The target is a hemerythrin domain-containing protein from Sphingobium.

Target sequence: MELGYLQAEHMALLELCQQVTSPATQRSGAEVGELIALRSKLNRILIRHLAKEDKHLYPALRASGNGRIATLASQYHAETGHLGDLWADLMKAWPDCRIFQEPDAFRAALRPALEALVDRIQREEQMLYPAYLESQGLSGIGIAPDQTSAA

Starting minibinder sequence: MRFPGPSLTRMIERLLAGDDNEEFLDEFFDDFMDLIEDADDDDREDLLEEIIDALEAYAGDDDNAEDILFIMKYARRIYF

All structures and binding outcomes here are computer predictions, not measurements.

## Round 1: Asp30 and Arg77

Might a binder with proline in place of Asp30 and tyrosine in place of Arg77 bind more poorly than the starting design?

Result: Yes, poorer binding is expected. Asp30 forms salt bridges with the target's Arg44 and Arg48, which proline cannot do, and proline may also strain binder helix 2. Tyr77 hydrogen-bonds to the target's Asp85 but gives up arginine's salt bridge to it. Either loss could matter, and the starting design remains the current lead.

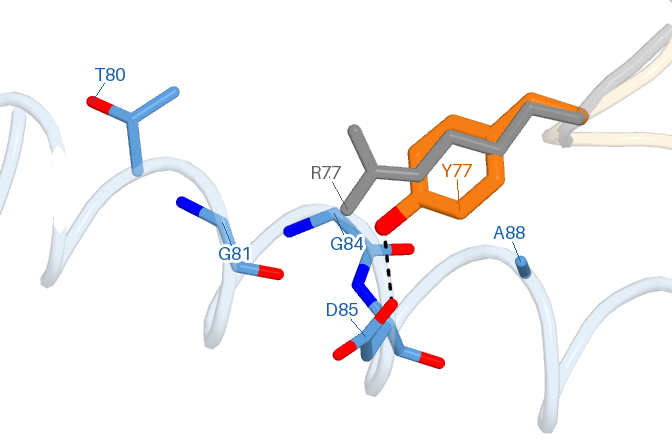
Tyrosine (orange) in place of Arg77 (gray), with target residues including Gly81, Gly84 and Asp85 in blue. Throughout, dashed lines are the polar contacts of just the one model drawn; the discussion ignores those that don't recur across predictions.

## Round 2: Asp34 and Phe80

Should you prioritize a binder with glutamate in place of Asp34 and aspartate in place of Phe80?

Result: No, deprioritize it; predicted binding falls. Glu34 keeps the negative charge yet loses the salt bridge to the target's Arg44, and the binder's Asp30 loses its own bridge to that arginine. Position 80 only grazes the target's Lys92 either way. Side-chain length may matter around Arg44, though the two substitutions cannot be separated.

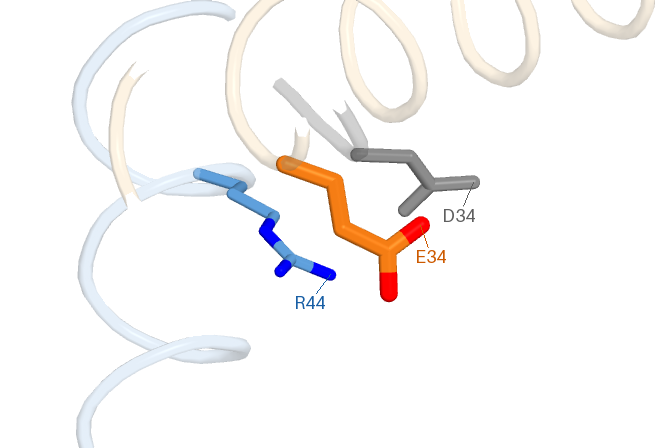
Glutamate in place of Asp34, beside the target's Arg44.

## Round 3: Phe29 and Tyr79

You need a binder at least as good as the current lead. Does one with methionine in place of Phe29 and valine in place of Tyr79 clear that bar?

Result: No, it is predicted to fall far short. Phe29 lies against the target's Arg44, Ile47 and Arg48, whereas methionine keeps only Ile47. Valine loses Tyr79's hydrogen bond to the target's Asn43 and scarcely reaches Ile47. The broad rings probably cover this surface in a way the replacements cannot.

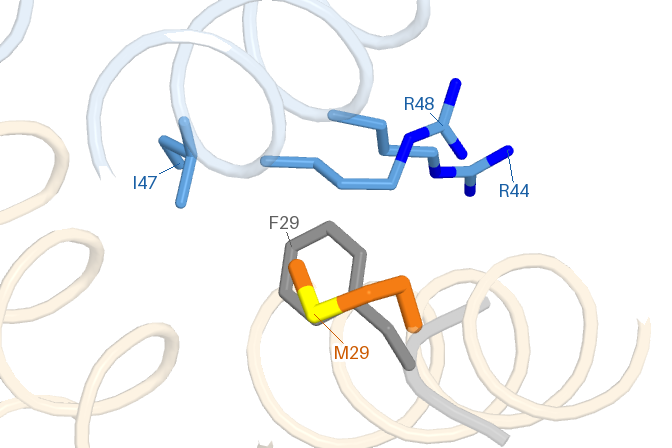
Methionine in place of Phe29, with the target's Arg44, Ile47 and Arg48.

## Round 4: Asp26 and Phe70

You are deciding whether to order a binder with glutamate in place of Asp26 and isoleucine in place of Phe70. Does it bind better or worse than the current lead?

Result: Neither; predicted binding is about the same. Glu26 preserves the salt bridges to the target's Arg48 and Lys52, and still sits near the like-charged Glu9. Ile70 keeps contact with the target's Lys55 while losing Ala51 and Asp54, apparently at little net cost. Neither substitution is kept.

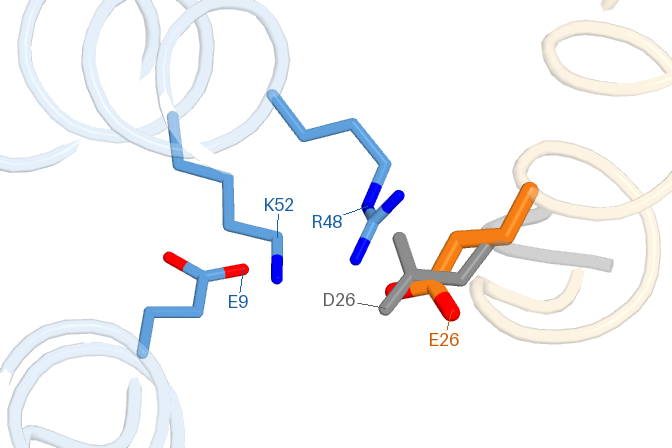
Glutamate in place of Asp26, with the target's Glu9, Arg48 and Lys52.

## Round 5: Glu37 and Glu66

Do isoleucine in place of Glu37 and methionine in place of Glu66 make the binder stickier?

Result: No, it is modelled as less sticky. Ile37 rests on the target's Ser40 but forfeits a salt bridge to Arg44. Position 66 goes from brushing the target's Lys55 to having no consistent partner. The lost bridge is a plausible cause, although both substitutions remove negative charge near positive target residues.

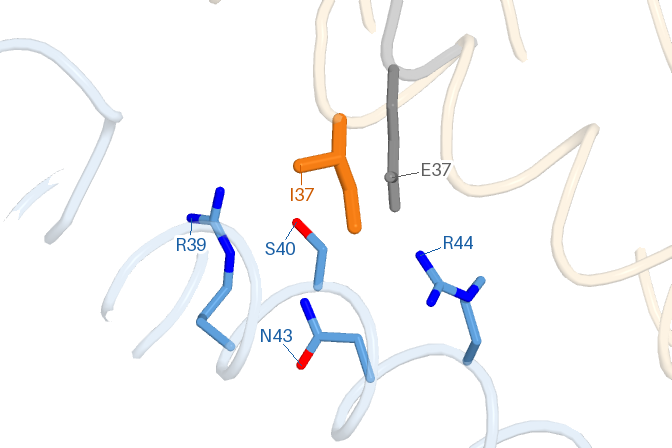
Isoleucine in place of Glu37, near the target's Ser40 and Arg44.

## Round 6: Glu66, Ile78 and Tyr79

Might the binder hold more poorly with proline in place of Glu66, serine in place of Ile78 and phenylalanine in place of Tyr79?

Result: Yes, far poorer binding is expected. Ile78 nestles against the target's Ile47 and Trp87, a hydrophobic surface ill suited to small, polar serine. Phe79 lacks the hydroxyl group of tyrosine and loses the hydrogen bond to the target's Asn43. Proline may additionally disturb binder helix 4, so the blame could be shared.

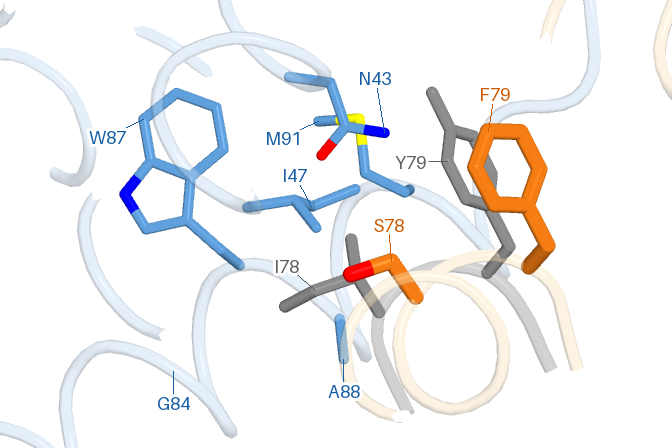
Serine in place of Ile78 and phenylalanine in place of Tyr79, near the target's Asn43, Ile47 and Trp87.

## Round 7: Glu37, Tyr74 and Arg77

Does a binder with arginine in place of Glu37, phenylalanine in place of Tyr74 and lysine in place of Arg77 deserve priority?

Result: No, move it down the queue; computed binding falls. Arg37 puts a positive charge beside the target's Arg44, where there was a salt bridge. Phe74 still packs against the target but loses the hydrogen bond to Asp54, while Lys77 retains the bridge to the target's Asp85. Repulsion and the missing hydrogen bond are both reasonable suspects.

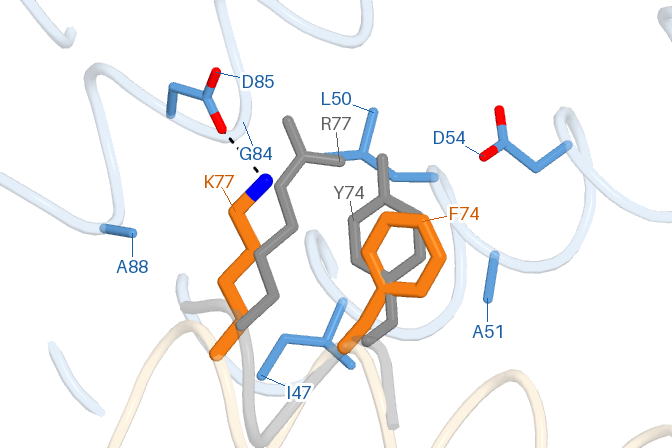
Phenylalanine in place of Tyr74 and lysine in place of Arg77, near the target's Leu50, Asp54 and Asp85.

## Round 8: Asp30 and Ile71

Is a binder with lysine in place of Asp30 and phenylalanine in place of Ile71 at least as good as the current lead?

Result: No, the prediction puts it far below that bar. In the current lead, Asp30 pairs with the target's Arg44 and Arg48, and Ile71 touches the target's Ala51. The variant cannot be placed reliably, so its contacts are unknown. Repulsion between lysine and those arginines is one possible explanation.

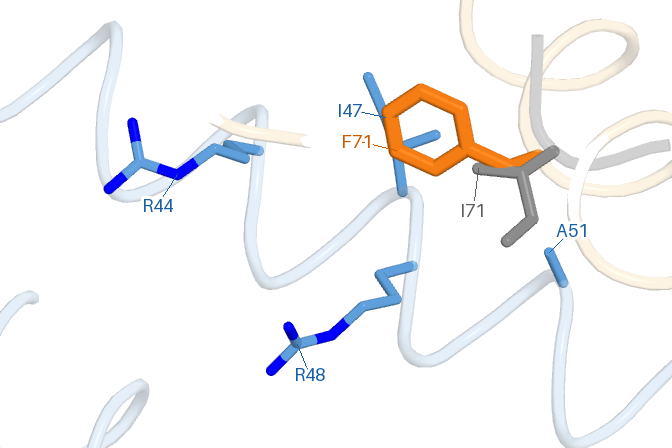
Phenylalanine in place of Ile71, with the target's Ile47, Arg48 and Ala51.

## Round 9: Asp30 and Ile78

Suppose you order a binder with glutamate in place of Asp30 and leucine in place of Ile78. Should you expect better or worse binding?

Result: Neither; it is predicted to be about the same. Glu30 still bridges to the target's Arg44 and Arg48, and Leu78 still meets the target's Ile47, trading Trp87 for Gly84. Preserving charge and hydrophobicity seems sufficient here, even though the binder's Arg77 loses its contacts. The current lead stays.

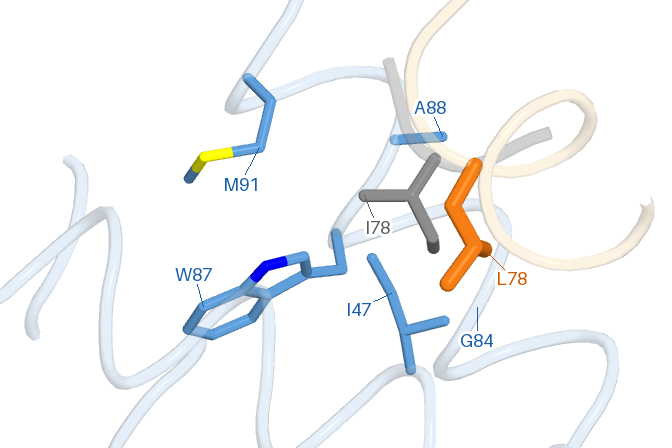
Leucine in place of Ile78, near the target's Ile47, Gly84 and Trp87.

## Round 10: Asp26 and Ile71

Is the binder stickier with histidine in place of Asp26 and phenylalanine in place of Ile71?

Result: Yes, it is predicted to be stickier. His26 gives up salt bridges but stays against the target's Arg48, hydrogen-bonds to Lys52 and removes a negative charge near Glu9. Phe71 extends beyond the target's Ala51 to Arg48 and Lys52, whose long side chains offer surface for a ring.

Either change may drive the gain, and both carry forward. The presence of Phe71 here also suggests that Lys30 is the trouble in round 8.

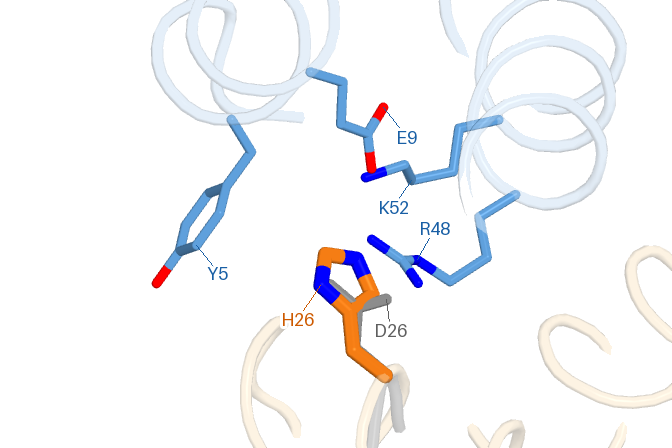
Histidine in place of Asp26, with the target's Tyr5, Glu9, Arg48 and Lys52.

## Round 11: Asp41, Glu66 and Asp67

Might arginine in place of Asp41, serine in place of Glu66 and glutamate in place of Asp67 weaken the current lead?

Result: No; it is expected to bind better. Ser66 hydrogen-bonds to the target's Lys55, replacing a salt bridge that Glu66 makes in the round 10 design. Glu67 keeps aspartate's links to the target's Lys55 and His56 and, perhaps through its longer reach, also packs against His56. Arg41 merely skims the target's Pro95. No single substitution can take the credit, and all three are kept.

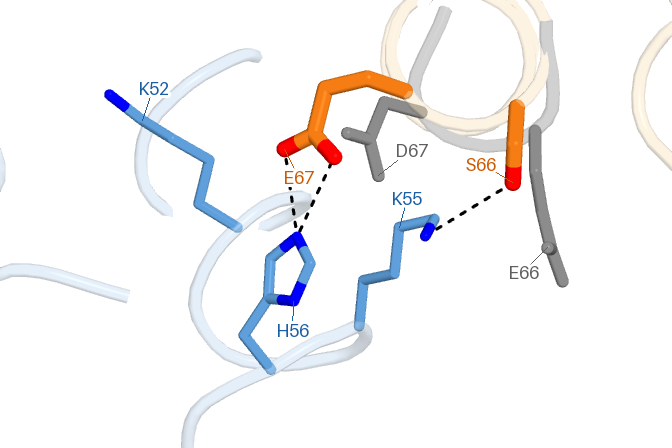
Glutamate in place of Asp67 and serine in place of Glu66, near the target's Lys55 and His56.

## Round 12: Asp30 and Arg41

Should you favor making a binder with glutamate in place of Asp30 and lysine in place of Arg41?

Result: There is no particular reason to; predicted binding is essentially unchanged. Glu30 maintains the salt bridge to the target's Arg44, suggesting again that either acid serves. Lys41 loses only a marginal contact with the target's Pro95. Neither substitution is adopted.

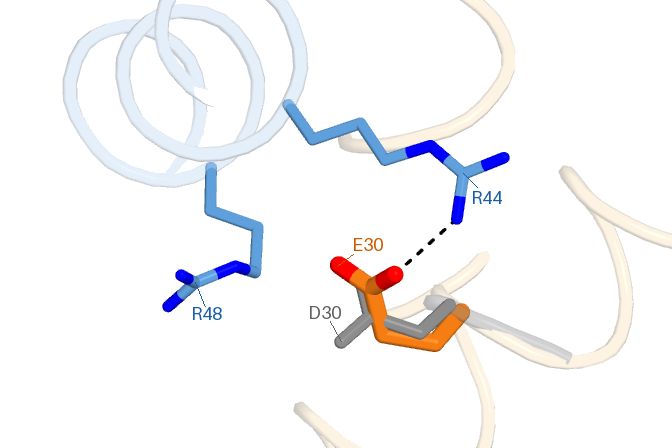
Glutamate in place of Asp30, with the target's Arg44 and Arg48.

## Round 13: Ser66, Glu67 and Tyr79

With proline in place of Ser66, histidine in place of Glu67 and glutamate in place of Tyr79, does the binder at least match the current lead?

Result: No, its computed binding falls far short. No trustworthy bound arrangement emerges, so new contacts cannot explain the drop. The replaced residues hydrogen-bond to the target's Lys55, His56 and Asn43. All those links are at risk, and proline may distort the helix that presents them.

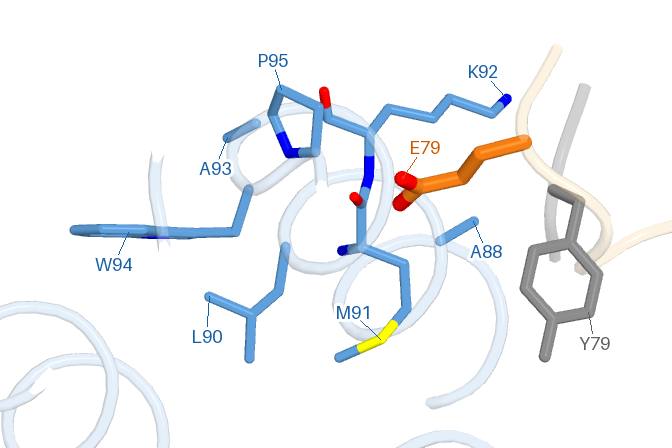
Glutamate in place of Tyr79, with the variant overlaid on the earlier design's pose and the target's Met91, Lys92 and Pro95 among the residues drawn.

## Round 14: Glu37, Phe70 and Phe71

You could order a binder with proline in place of Glu37, isoleucine in place of Phe70 and tyrosine in place of Phe71. Does it bind better or worse than the current lead?

Result: Much worse; predicted binding drops steeply. Pro37 loses the salt bridge to the target's Arg44 and may unsettle binder helix 2. Tyr71 exchanges the target's Lys52 for Ile47, which the binder's Ala75 no longer contacts. Ile70 still meets the target's Lys55 and appears tolerated in round 4, making it the least likely culprit.

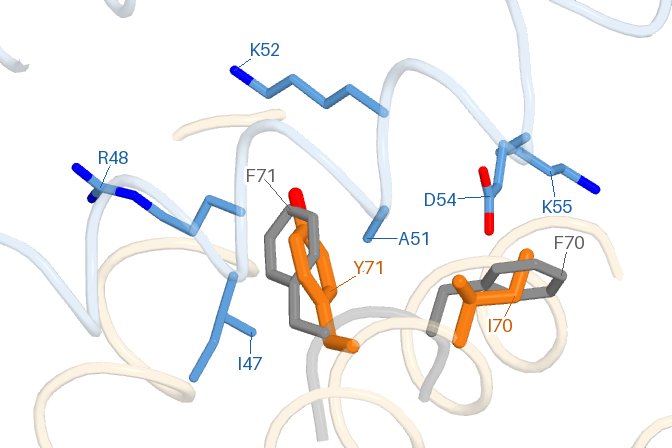
Tyrosine in place of Phe71 and isoleucine in place of Phe70, near the target's Ile47, Ala51, Lys52 and Lys55.

## Round 15: Asp63 and Tyr74

Do glutamate in place of Asp63 and tryptophan in place of Tyr74 make the binder stickier?

Result: Yes, it is modelled as stickier. Glu63 forms a salt bridge with the target's Lys55, where the shorter aspartate has no stable contact. Trp74 retains tyrosine's packing against the target's Leu50, Ala51 and Asp54, still hydrogen-bonds to Asp54, and spreads onto Thr80 and Gly84. Extra reach plausibly helps at either position, and both substitutions join the current lead.

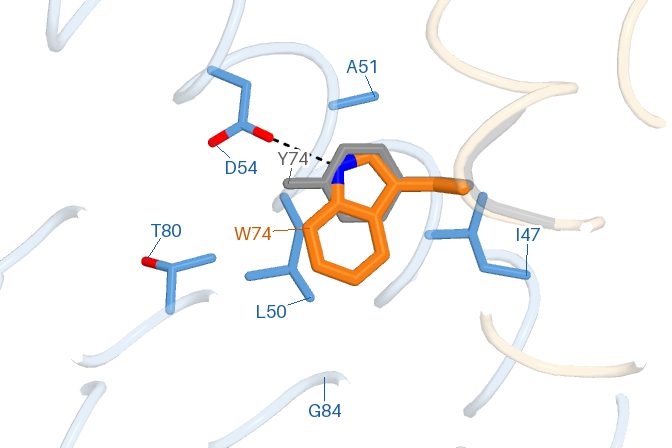
Tryptophan in place of Tyr74, near the target's Leu50, Asp54, Thr80 and Gly84.

## Round 16: Glu22, Asp30 and Phe70

Might a binder with methionine in place of Glu22, glutamate in place of Asp30 and alanine in place of Phe70 bind more poorly?

Result: Yes, much poorer binding is expected. Met22 touches more of the target but loses the salt bridge to Lys52, and Ala70 no longer reaches the target's Asp54 or Lys55. The binder shifts, and its Phe29 comes away from the target's Arg44 and Ile47. Since Glu30 appears harmless in rounds 9 and 12, suspicion falls on the other two substitutions.

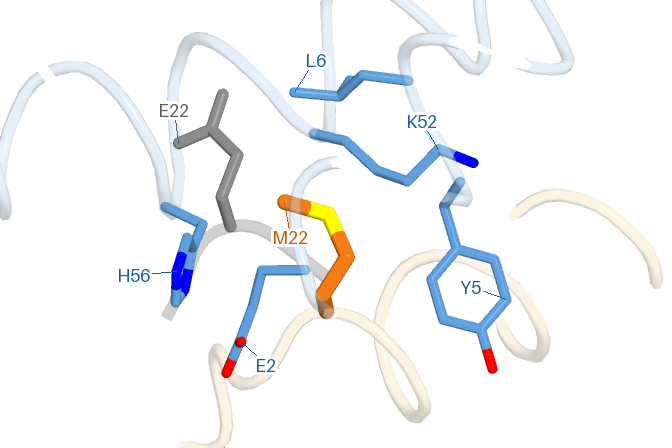
Methionine in place of Glu22, with the old binder overlaid on the new pose near the target's Tyr5, Lys52 and His56.

## What the predictions favor

The best design comes from round 15 and is predicted to bind far better than the start. It carries His26, Arg41, Glu63, Ser66, Glu67, Phe71 and Trp74.

Final sequence: MRFPGPSLTRMIERLLAGDDNEEFLHEFFDDFMDLIEDADRDDREDLLEEIIDALEAYAGDDENASEILFFMKWARRIYF

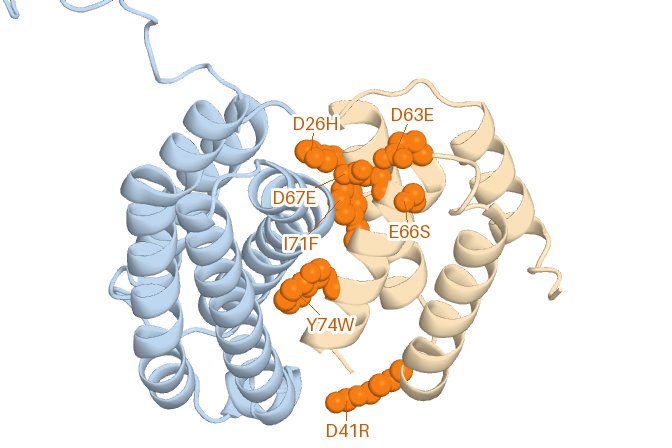
The final complex, with the target pale blue, the binder pale orange and side chains that differ from the start as orange spheres.

On binder helix 2, the predictions favor acids at positions 30, 34 and 37 around the target's Arg44. Either acid seems to suit position 30, while aspartate is the safer choice at 34. The binder's Phe29 covers the target's Ile47 and neighboring arginines, and its Glu22 and His26 provide polar partners for the target's Lys52.

On binder helix 4, they favor phenylalanine at 71, a large ring that can donate a hydrogen bond at 74, a hydrophobic side chain at 78 and tyrosine at 79. Glutamates at 63 and 67, serine at 66 and a bulky nonpolar residue at 70 gather around the target's Lys55, while a positive side chain at 77 faces the target's Asp85.

The predictions disfavor variants that put positive charge near the target's Arg44, introduce proline into these helices, shrink packing residues to alanine or serine, or remove the hydrogen-bonding groups at 74 and 79. Because every round combines substitutions, each single-position preference remains an inference.